The target is an immunity protein 63 domain-containing protein from Micrococcales: MAESARLAEVARRVDECVAMLHAQSGLRPWHVTDTECLDAGFPYYREEHGRLFYRVQEKGRTLREDVVDDVEELVHLVMVDLVSEVAGAYELAHRRKGEDTRRQWFHLTEAWLTAMDPRWGALERERQALILRAYPFSS

The starting design is a 66-residue minibinder: MISEEEKRLREKKIQILKSFLENNGFSSFSEFSSLEDLESKLEKLVKKYPNEHYERAYRAIKFLLE

The two are predicted to dock like this:
């Protein structure tokens, strides 16, 4: 299957961001998001009819589908997920006793997204604020 | 009997789980006697440390056991 120029650019931009993430965290995502559907709840992306899609599929069911018309926005969606993954792995390895584990996880997610793009960091802060309104830190 | 594509996707999921274990301070698959043993340990991890990414690892192992 031929890969479009936009999908190739997404892959290049994602690889650059993953290298930045590795330089800051010492970790790599377990699986860098690509165009292959694993049908097990992992995200993947596609280009169809001139539009970009970010999808999650499980046992033949589409659980999430975002239509994205911009390479930058698709890279953003991919990196939110990958940075969150790596921040969680980092927190597990550096756990602070007696502290809500989301404190370090959320802080690093925002910080590492900000290093890639300040707009991504700002959006992550807003996302976290909504979660914390419903589920405040326990300690 | 499983198809060649199904075998390839199964192997890819195994490699993803291996990378997950390395990132999270576990040894390789050799530390686990079976995929069922790994599933049990992941279930405990997800319950103790709720995280959507660990839930994906748990789903991946469940699909491999089907």
């Amino acid at each position: 299957m031929a890969e479009s120029a936009r999908l190739a650019e997404v892959a290049r931009r994602v690889d650059e961001c993953v290298a930045m993430l590795h330089a800051q965290s010492g970790l790599r995502p377990w699986h860098v998001t690509d165009t292959e559907c694993l049908d097990a709840g992992f995200p993947y992306y596609r280009e169809e009819h001139g539009r970009l899609f970010y999808r999650v599929q499980e046992k033949g069911r589409t659980l999430r589908e975002d239509v994205v018309d911009d390479v930058e926005e698709l890279v953003h969606l991919v990196m939110v997920d990958l940075v969150s993954e790596v921040a969680g792995a980092y927190e597990l390895a550096h756990r602070r006793k007696g502290e809500d584990t989301r404190r370090q996880w959320f802080h690093l997610t925002e910080a590492w997204l900000t290093a890639m793009d300040p707009r991504w960091g700002a959006l992550e802060r807003e996302r976290q604020a909504l979660i914390l309104r419903a589920y405040p830190f326990s300690s | 009997m499983i198809s060649e594509e199904e075998k390839r996707l199964r192997e890819k999921k195994i490699q993803i789980l291996k990378s997950f274990l390395e990132n999270n301070g576990f040894s390789s698959f050799s530390e686990f006697s079976s995929l069922e043993d790994l599933e049990s340990k992941l279930e405990k991890l997800v319950k103790k440390y709720p995280n959507e990414h660990y839930e994906r690892a748990y789903r991946a192992i469940k699909f491999l056991l089907e």

Much of the site is target loop, carrying nonpolar Trp30, Leu38, Ala40 and Phe42 beside acidic Asp34 and Glu36. The target's helices add Asp81, Ser84, Glu85, Ala89, Leu92 and Trp105, and a strand supplies Glu58. The binder faces this surface mainly with helices 1 and 3. All structures and binding verdicts here come from computation, not measurement. Each variant is built on the best design so far, called the reference.

## Leu9Lys/Asn23Glu

In helix 1, Leu9 rests against target Glu36, while Asn23 touches target Trp30 and hydrogen-bonds to the Arg28 backbone. Should Leu9Lys/Asn23Glu be adopted, the target is predicted to be held far more weakly. The variant cannot be placed reliably, so contacts offer no explanation and neither edit can be blamed alone. The starting design stays.

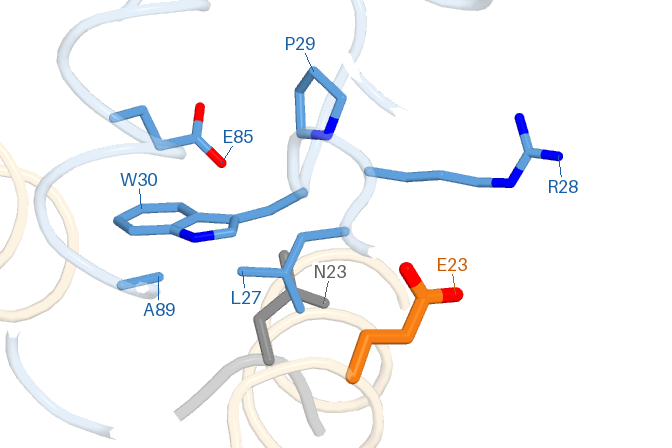
Asn23Glu, laid onto the earlier pose near target Arg28 and Trp30, with the old side chain gray, the new one orange and target residues blue. These views use one predicted model apiece and draw its polar contacts as dashes; the text follows the consensus of the predictions, so the two can differ.

## Lys13Ile

Lys13, in helix 1, lies against target Leu38 and hydrogen-bonds to its backbone. Compared with the reference, the Lys13Ile variant's predicted binding is judged better. Isoleucine gives up the hydrogen bond but touches both target Leu38 and Ala40, and its compact, branched shape probably suits this nonpolar patch. The edit is kept.

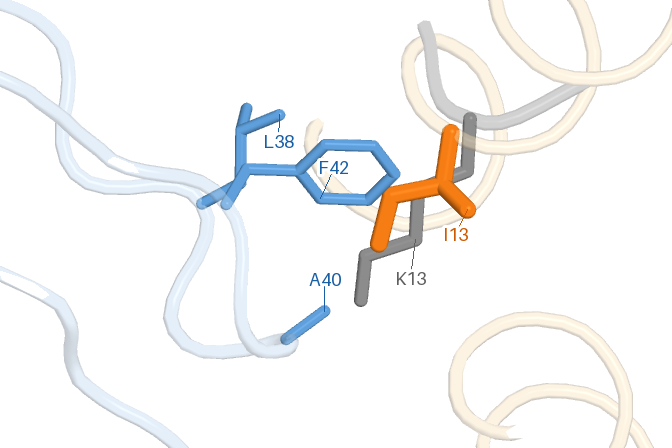
Lys13Ile beside target Leu38, Ala40 and Phe42.

## Glu52Gln

Glu52, at the start of helix 3, has no consistent partner on the target. The Glu52Gln mutant is expected to bind about as the reference does. Glutamine hydrogen-bonds to target Ser84 and touches Trp105, but these additions bring no evident benefit, so Glu52 stays.

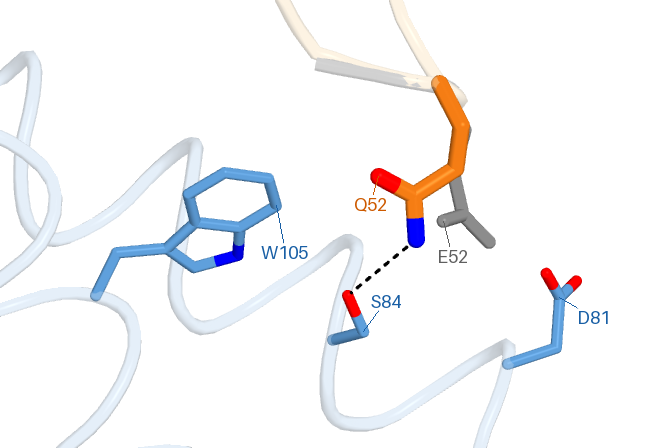
Glu52Gln near target Asp81, Ser84 and Trp105.

## Phe63Ile

Phe63, late in helix 3, contacts target Ala40 and Lys59. It would seem that Phe63Ile leaves predicted affinity higher. Isoleucine retains both partners and adds target Glu58, suggesting that a smaller aliphatic group settles here more easily than a ring. The edit carries forward.

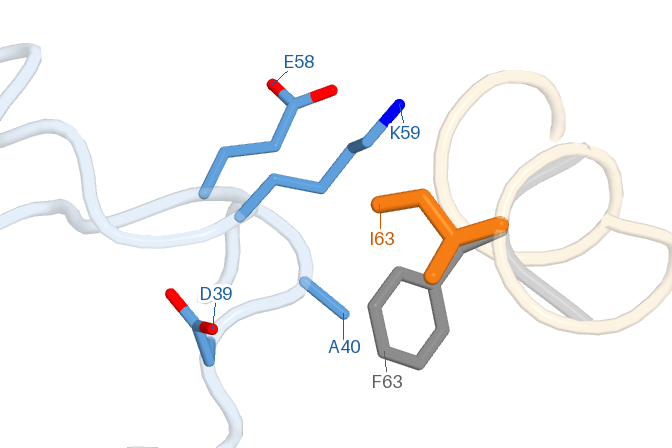
Phe63Ile among target Ala40, Glu58 and Lys59.

## Asn23Glu

The binder's Asn23 hydrogen-bonds to the backbone of target Arg28. With Asn23Glu introduced alone, modelled affinity holds roughly steady. Glutamate loses that bond and leans on target Trp30, perhaps an even trade, and is not kept. On this reference, the edit does not reproduce the large loss seen when it accompanies Leu9Lys.

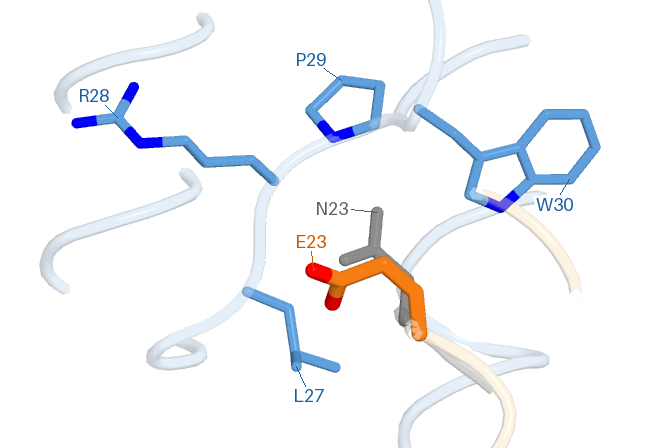
Asn23Glu alongside target Leu27, Arg28, Pro29 and Trp30.

## Ala60Lys

Ala60, in helix 3, sets its methyl group against target Phe42. Should Ala60Lys be adopted, the predicted hold on the target will be far weaker. Lysine reaches more of the loop and hydrogen-bonds to the backbones of target Ala40 and Gly41, but binder Arg56 loses contact with target Gly41 and Phe42. The long chain probably crowds a close-fitting spot, and alanine stays.

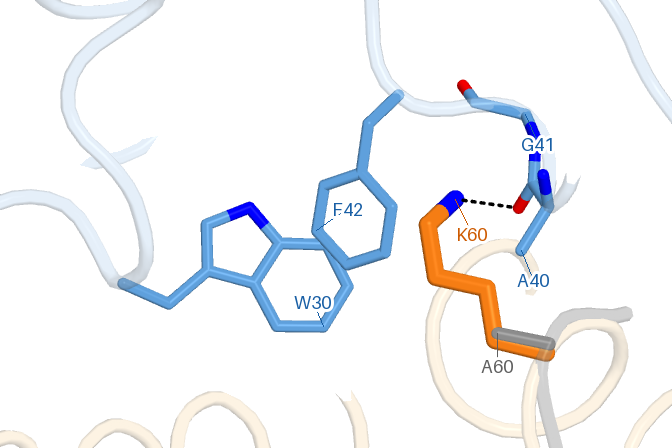
Ala60Lys with target Trp30, Ala40, Gly41 and Phe42.

## Lys12Arg

Lys12, in helix 1, forms salt bridges with target Asp34 and Glu36 and touches Leu38. Set against the reference, Lys12Arg is judged about equivalent in computed binding. Arginine keeps the contacts with target Glu36 and Leu38 and exchanges the Asp34 bridge for a hydrogen bond to His31. Either cation seems to serve, and lysine remains.

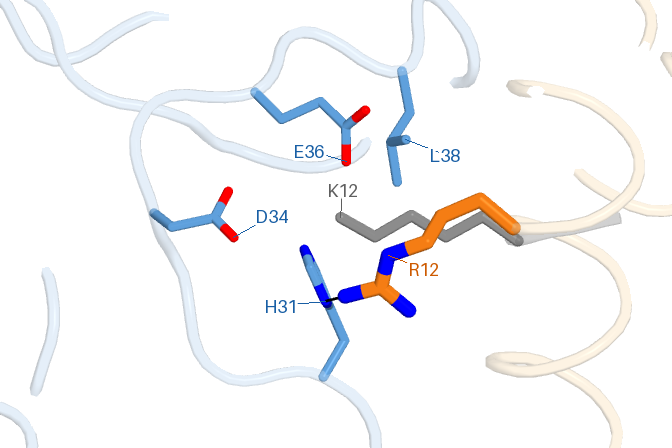
Lys12Arg near target His31, Asp34, Glu36 and Leu38.

## Leu17Arg

Leu17, in helix 1, only grazes target Trp30. The Leu17Arg mutant is predicted to bind far less avidly than the reference and is dropped. No dependable bound arrangement emerges. One possibility is that leucine supports the binder's own core, where a charge would be costly to bury.

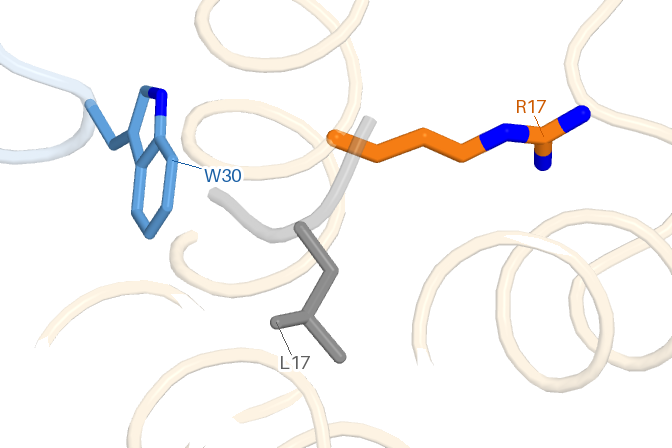
Leu17Arg and target Trp30.

## Tyr54Phe/Arg59Lys

In helix 3, Tyr54 brushes target Gly88 and Leu92, and Arg59 forms a salt bridge with target Glu58. Tyr54Phe/Arg59Lys appears to leave computed affinity about where it was. Phe54 settles against target Leu92, while the binder's new Lys59 hardly reaches target Glu58. A gain may offset a loss, or both may matter little. Neither edit is kept.

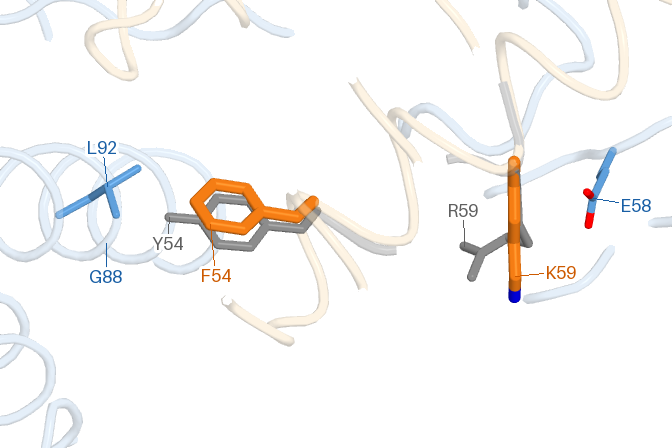
Tyr54Phe/Arg59Lys with target Glu58, Gly88 and Leu92.

## Phe20Tyr

Phe20, in helix 1, lies against target Trp30. With Phe20Tyr introduced, predicted affinity is essentially unchanged. Tyrosine makes the same contact, so its hydroxyl seems to add little, and phenylalanine stays.

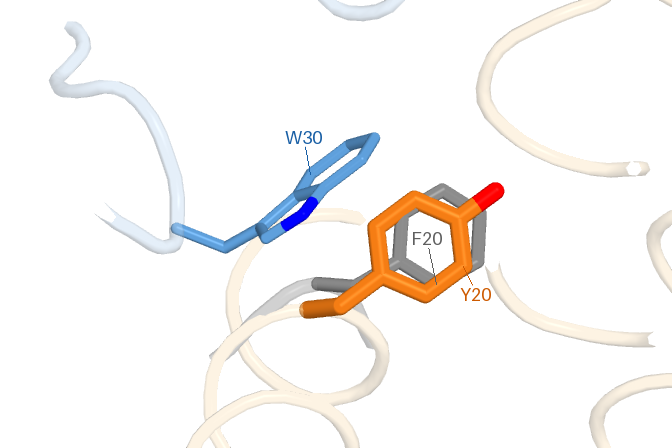
Phe20Tyr beside target Trp30.

## His53Leu

His53, in helix 3, contacts target Asp81, Ser84 and Glu85, hydrogen-bonding to Ser84 and the Glu85 backbone. Should His53Leu be adopted, the target is expected to be held much more weakly. Leucine touches only target Glu85, and binder Asn51 and Glu52 both lose target Trp105. This polar patch probably needs the hydrogen bonds that a hydrocarbon side chain cannot supply. Histidine is retained.

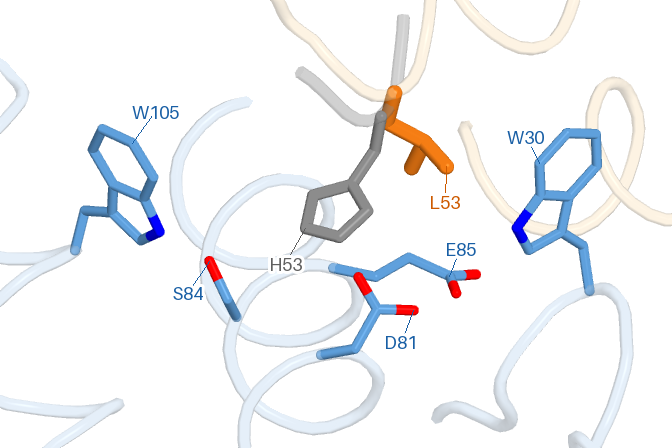
His53Leu facing target Asp81, Ser84 and Glu85.

## Leu9Lys/Ala57Asn

Leu9 touches target Glu36, and Ala57, in helix 3, touches target Trp30. Weighed against the reference, Leu9Lys/Ala57Asn is judged better in predicted binding. Lys9 hydrogen-bonds to the backbone of target Cys37 and rests on Leu38, while Asn57 only skims target Phe42 and Glu85. Lysine may suit this acidic loop, but neither edit is isolated, and its poor showing with Asn23Glu suggests that context matters. Both edits carry forward.

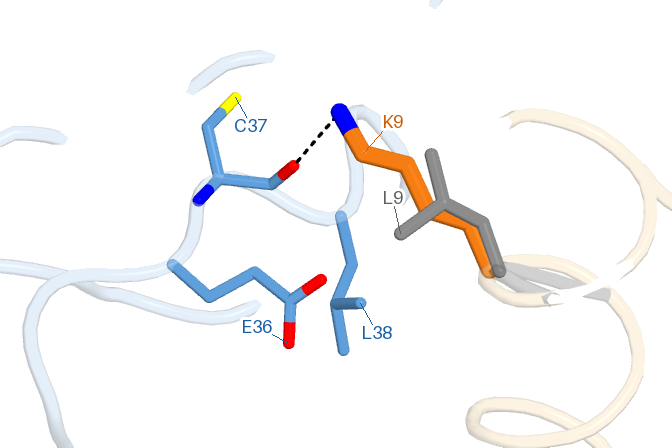
Leu9Lys beside target Glu36, Cys37 and Leu38.

## Asn24Ile

Asn24, late in helix 1, sits against target Ala89 and Leu92. The Asn24Ile mutant is expected to bind more avidly than the reference. Isoleucine has the same partners, and binder Tyr54 now also meets target Leu92, although binder Tyr49 loses a hydrogen bond to target Arg95. A hydrocarbon likely matches this nonpolar surface better than an amide. The edit joins the reference.

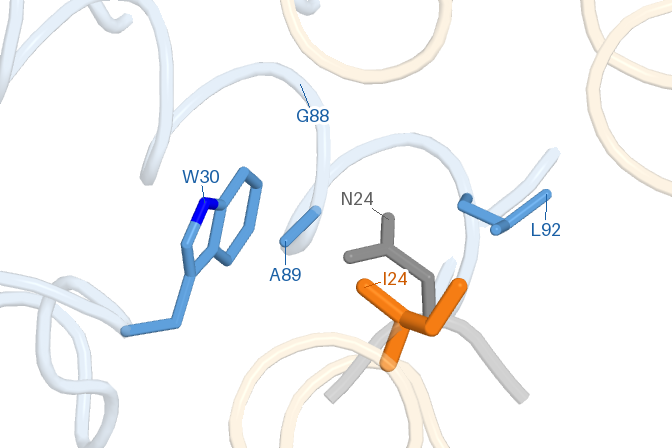
Asn24Ile near target Gly88, Ala89 and Leu92.

## Glu52Gly

The binder's Glu52 now makes only glancing contact with target Ser84 and Trp105. It would seem that Glu52Gly leaves modelled affinity lower. Glycine finds no lasting partner, and neighbouring His53 loses target Trp30 and Asp81. Since glutamine is tolerated here, the likelier cause is a more flexible helix rather than the missing charge. Glu52 stays.

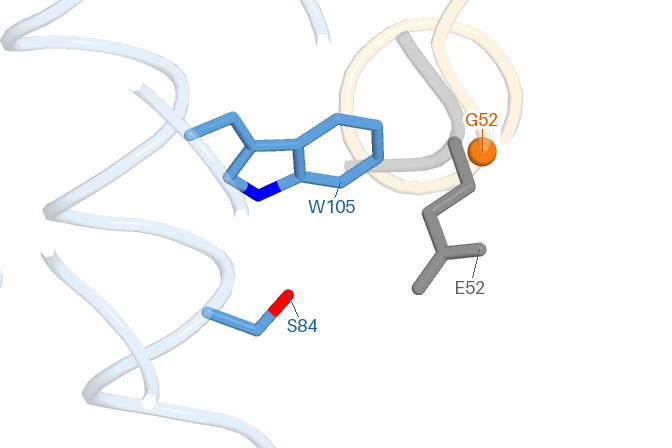
Glu52Gly with target Ser84 and Trp105.

## Ile13Leu

The binder's Ile13 nestles among target Leu38, Ala40 and Phe42. With Ile13Leu introduced, predicted affinity falls sharply. Leucine touches the same three residues, so the local contacts do not explain the drop. Elsewhere, binder His53 and Tyr54 lose target Trp30, and Tyr54 exchanges target Leu92 for a hydrogen bond to the Gly88 backbone. Moving the side chain's branch point may shift how the binder sits. Isoleucine remains.

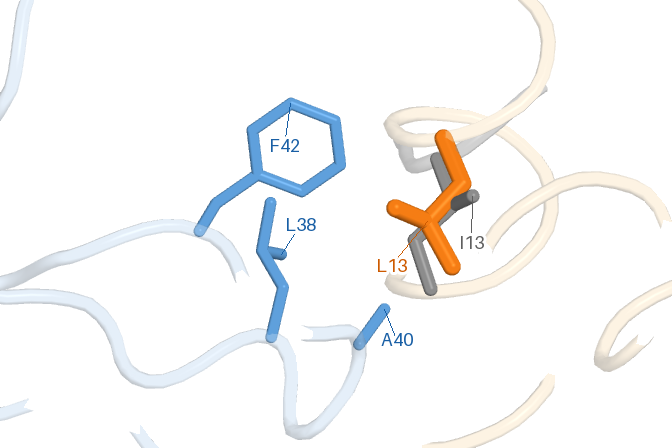
Ile13Leu among target Leu38, Ala40 and Phe42.

## Ser19Asp

Ser19, in helix 1, touches target Trp30. Should Ser19Asp be adopted, the target is predicted to be held about equally tightly. Aspartate largely gives up that contact, while binder Arg59 gains packing against target Glu58. The serine's contribution seems modest, and the reference is unchanged.

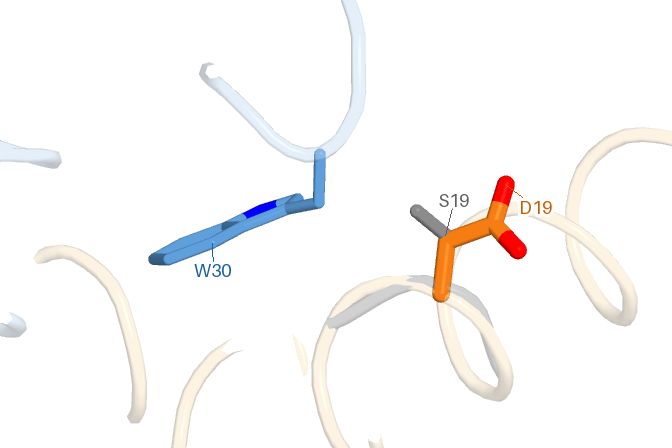
Ser19Asp next to target Trp30.

## Phe20Met/Ala60Gln

The binder's Phe20 and Ala60 rest on target Trp30 and Phe42, respectively. Compared with the reference, Phe20Met/Ala60Gln is judged worse in computed binding and is dropped. Both contacts persist, and Gln60 adds a hydrogen bond to the backbone of target Ala40, but binder Ser19, His53 and Tyr54 all lose target Trp30. Crowding at position 60 would agree with the lysine result, though losing the ring at 20 could also contribute.

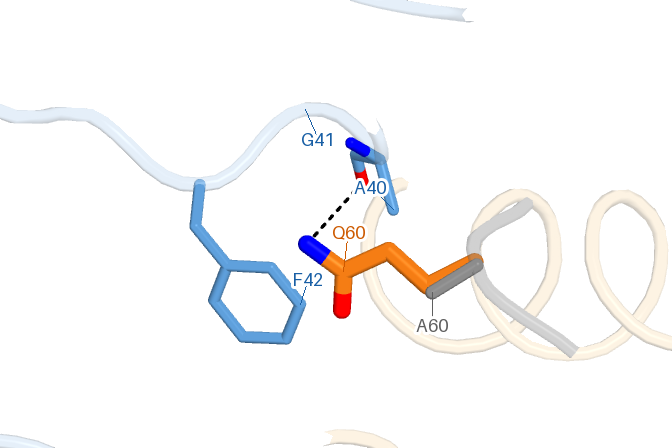
Ala60Gln beside target Ala40, Gly41 and Phe42.

## Asn51Gly/Arg59Gln

Asn51, in the loop before helix 3, touches target Trp105, and Arg59 pairs with target Glu58. The Asn51Gly/Arg59Gln mutant is predicted to bind far less avidly than the reference. The tryptophan contact and the salt bridge both disappear, and binder His53 loses its hydrogen bond to target Ser84. A looser loop, the lost charge or both could be responsible. Neither edit is kept.

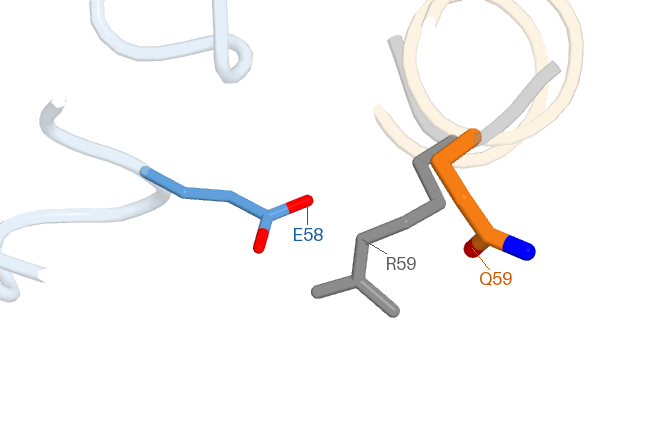
Arg59Gln opposite target Glu58.

## Lys12Ala/Asn23Leu

In this reference, Lys12 leans on target Leu38, and Asn23 lightly brushes target Leu27, Arg28 and Trp30. Lys12Ala/Asn23Leu appears to leave predicted affinity lower. Leu23 fits against target Leu27, Trp30 and Ala89, but Ala12 scarcely reaches target Leu38. Removing a long cation near the acidic loop may outweigh the new packing, though the effects cannot be separated. The pair is dropped.

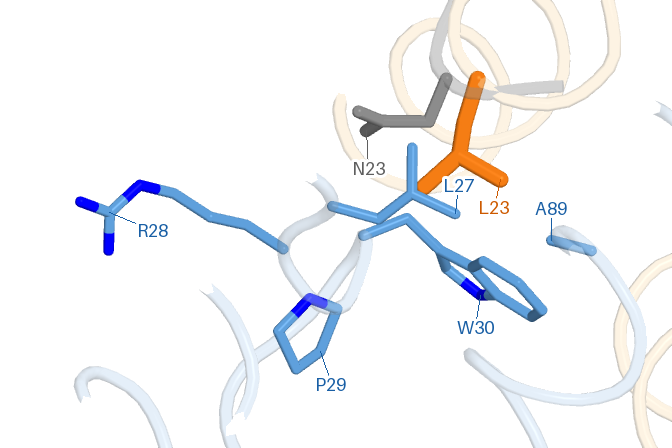
Asn23Leu near target Leu27, Trp30 and Ala89.

## What this target wants

The best design carries Leu9Lys/Lys13Ile/Asn24Ile/Ala57Asn/Phe63Ile, has a confidently modelled interface and is predicted to bind far better than the start: MISEEEKRKREKIIQILKSFLENIGFSSFSEFSSLEDLESKLEKLVKKYPNEHYERNYRAIKILLE

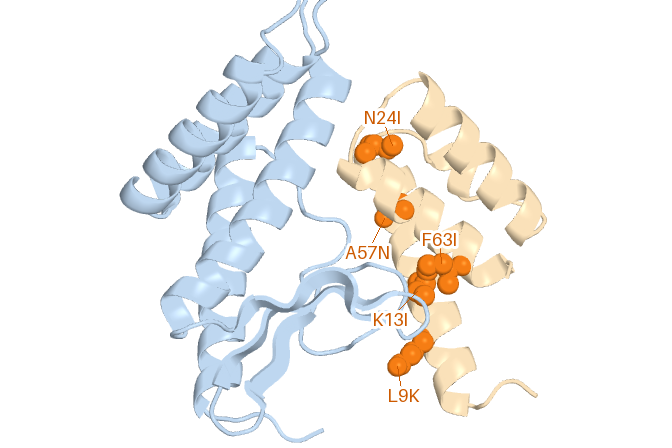
The final complex, with the target pale blue, the binder pale orange and side chains that differ from the start as orange spheres.

The predictions favor isoleucine at three binder positions: 13 against target Leu38, Ala40 and Phe42, 24 against target Ala89 and Leu92, and 63 against target Ala40, Glu58 and Lys59. Shape seems to count as well as hydrophobicity, since even leucine is a poor substitute at 13. They also favor a hydrogen-bonding histidine at 53, a small alanine at 60, and Lys9 with Asn57 as a pair. Either phenylalanine or tyrosine at 20 can cover target Trp30, and binder Arg8, Arg56 and Arg59 meet the target's acidic residues, although their individual worth is untested.

The predictions argue against long side chains at binder position 60, arginine at 17 and glycine around the start of helix 3. Be wary of edits that gain contacts locally while other binder residues lose theirs, particularly with target Trp30 and Phe42.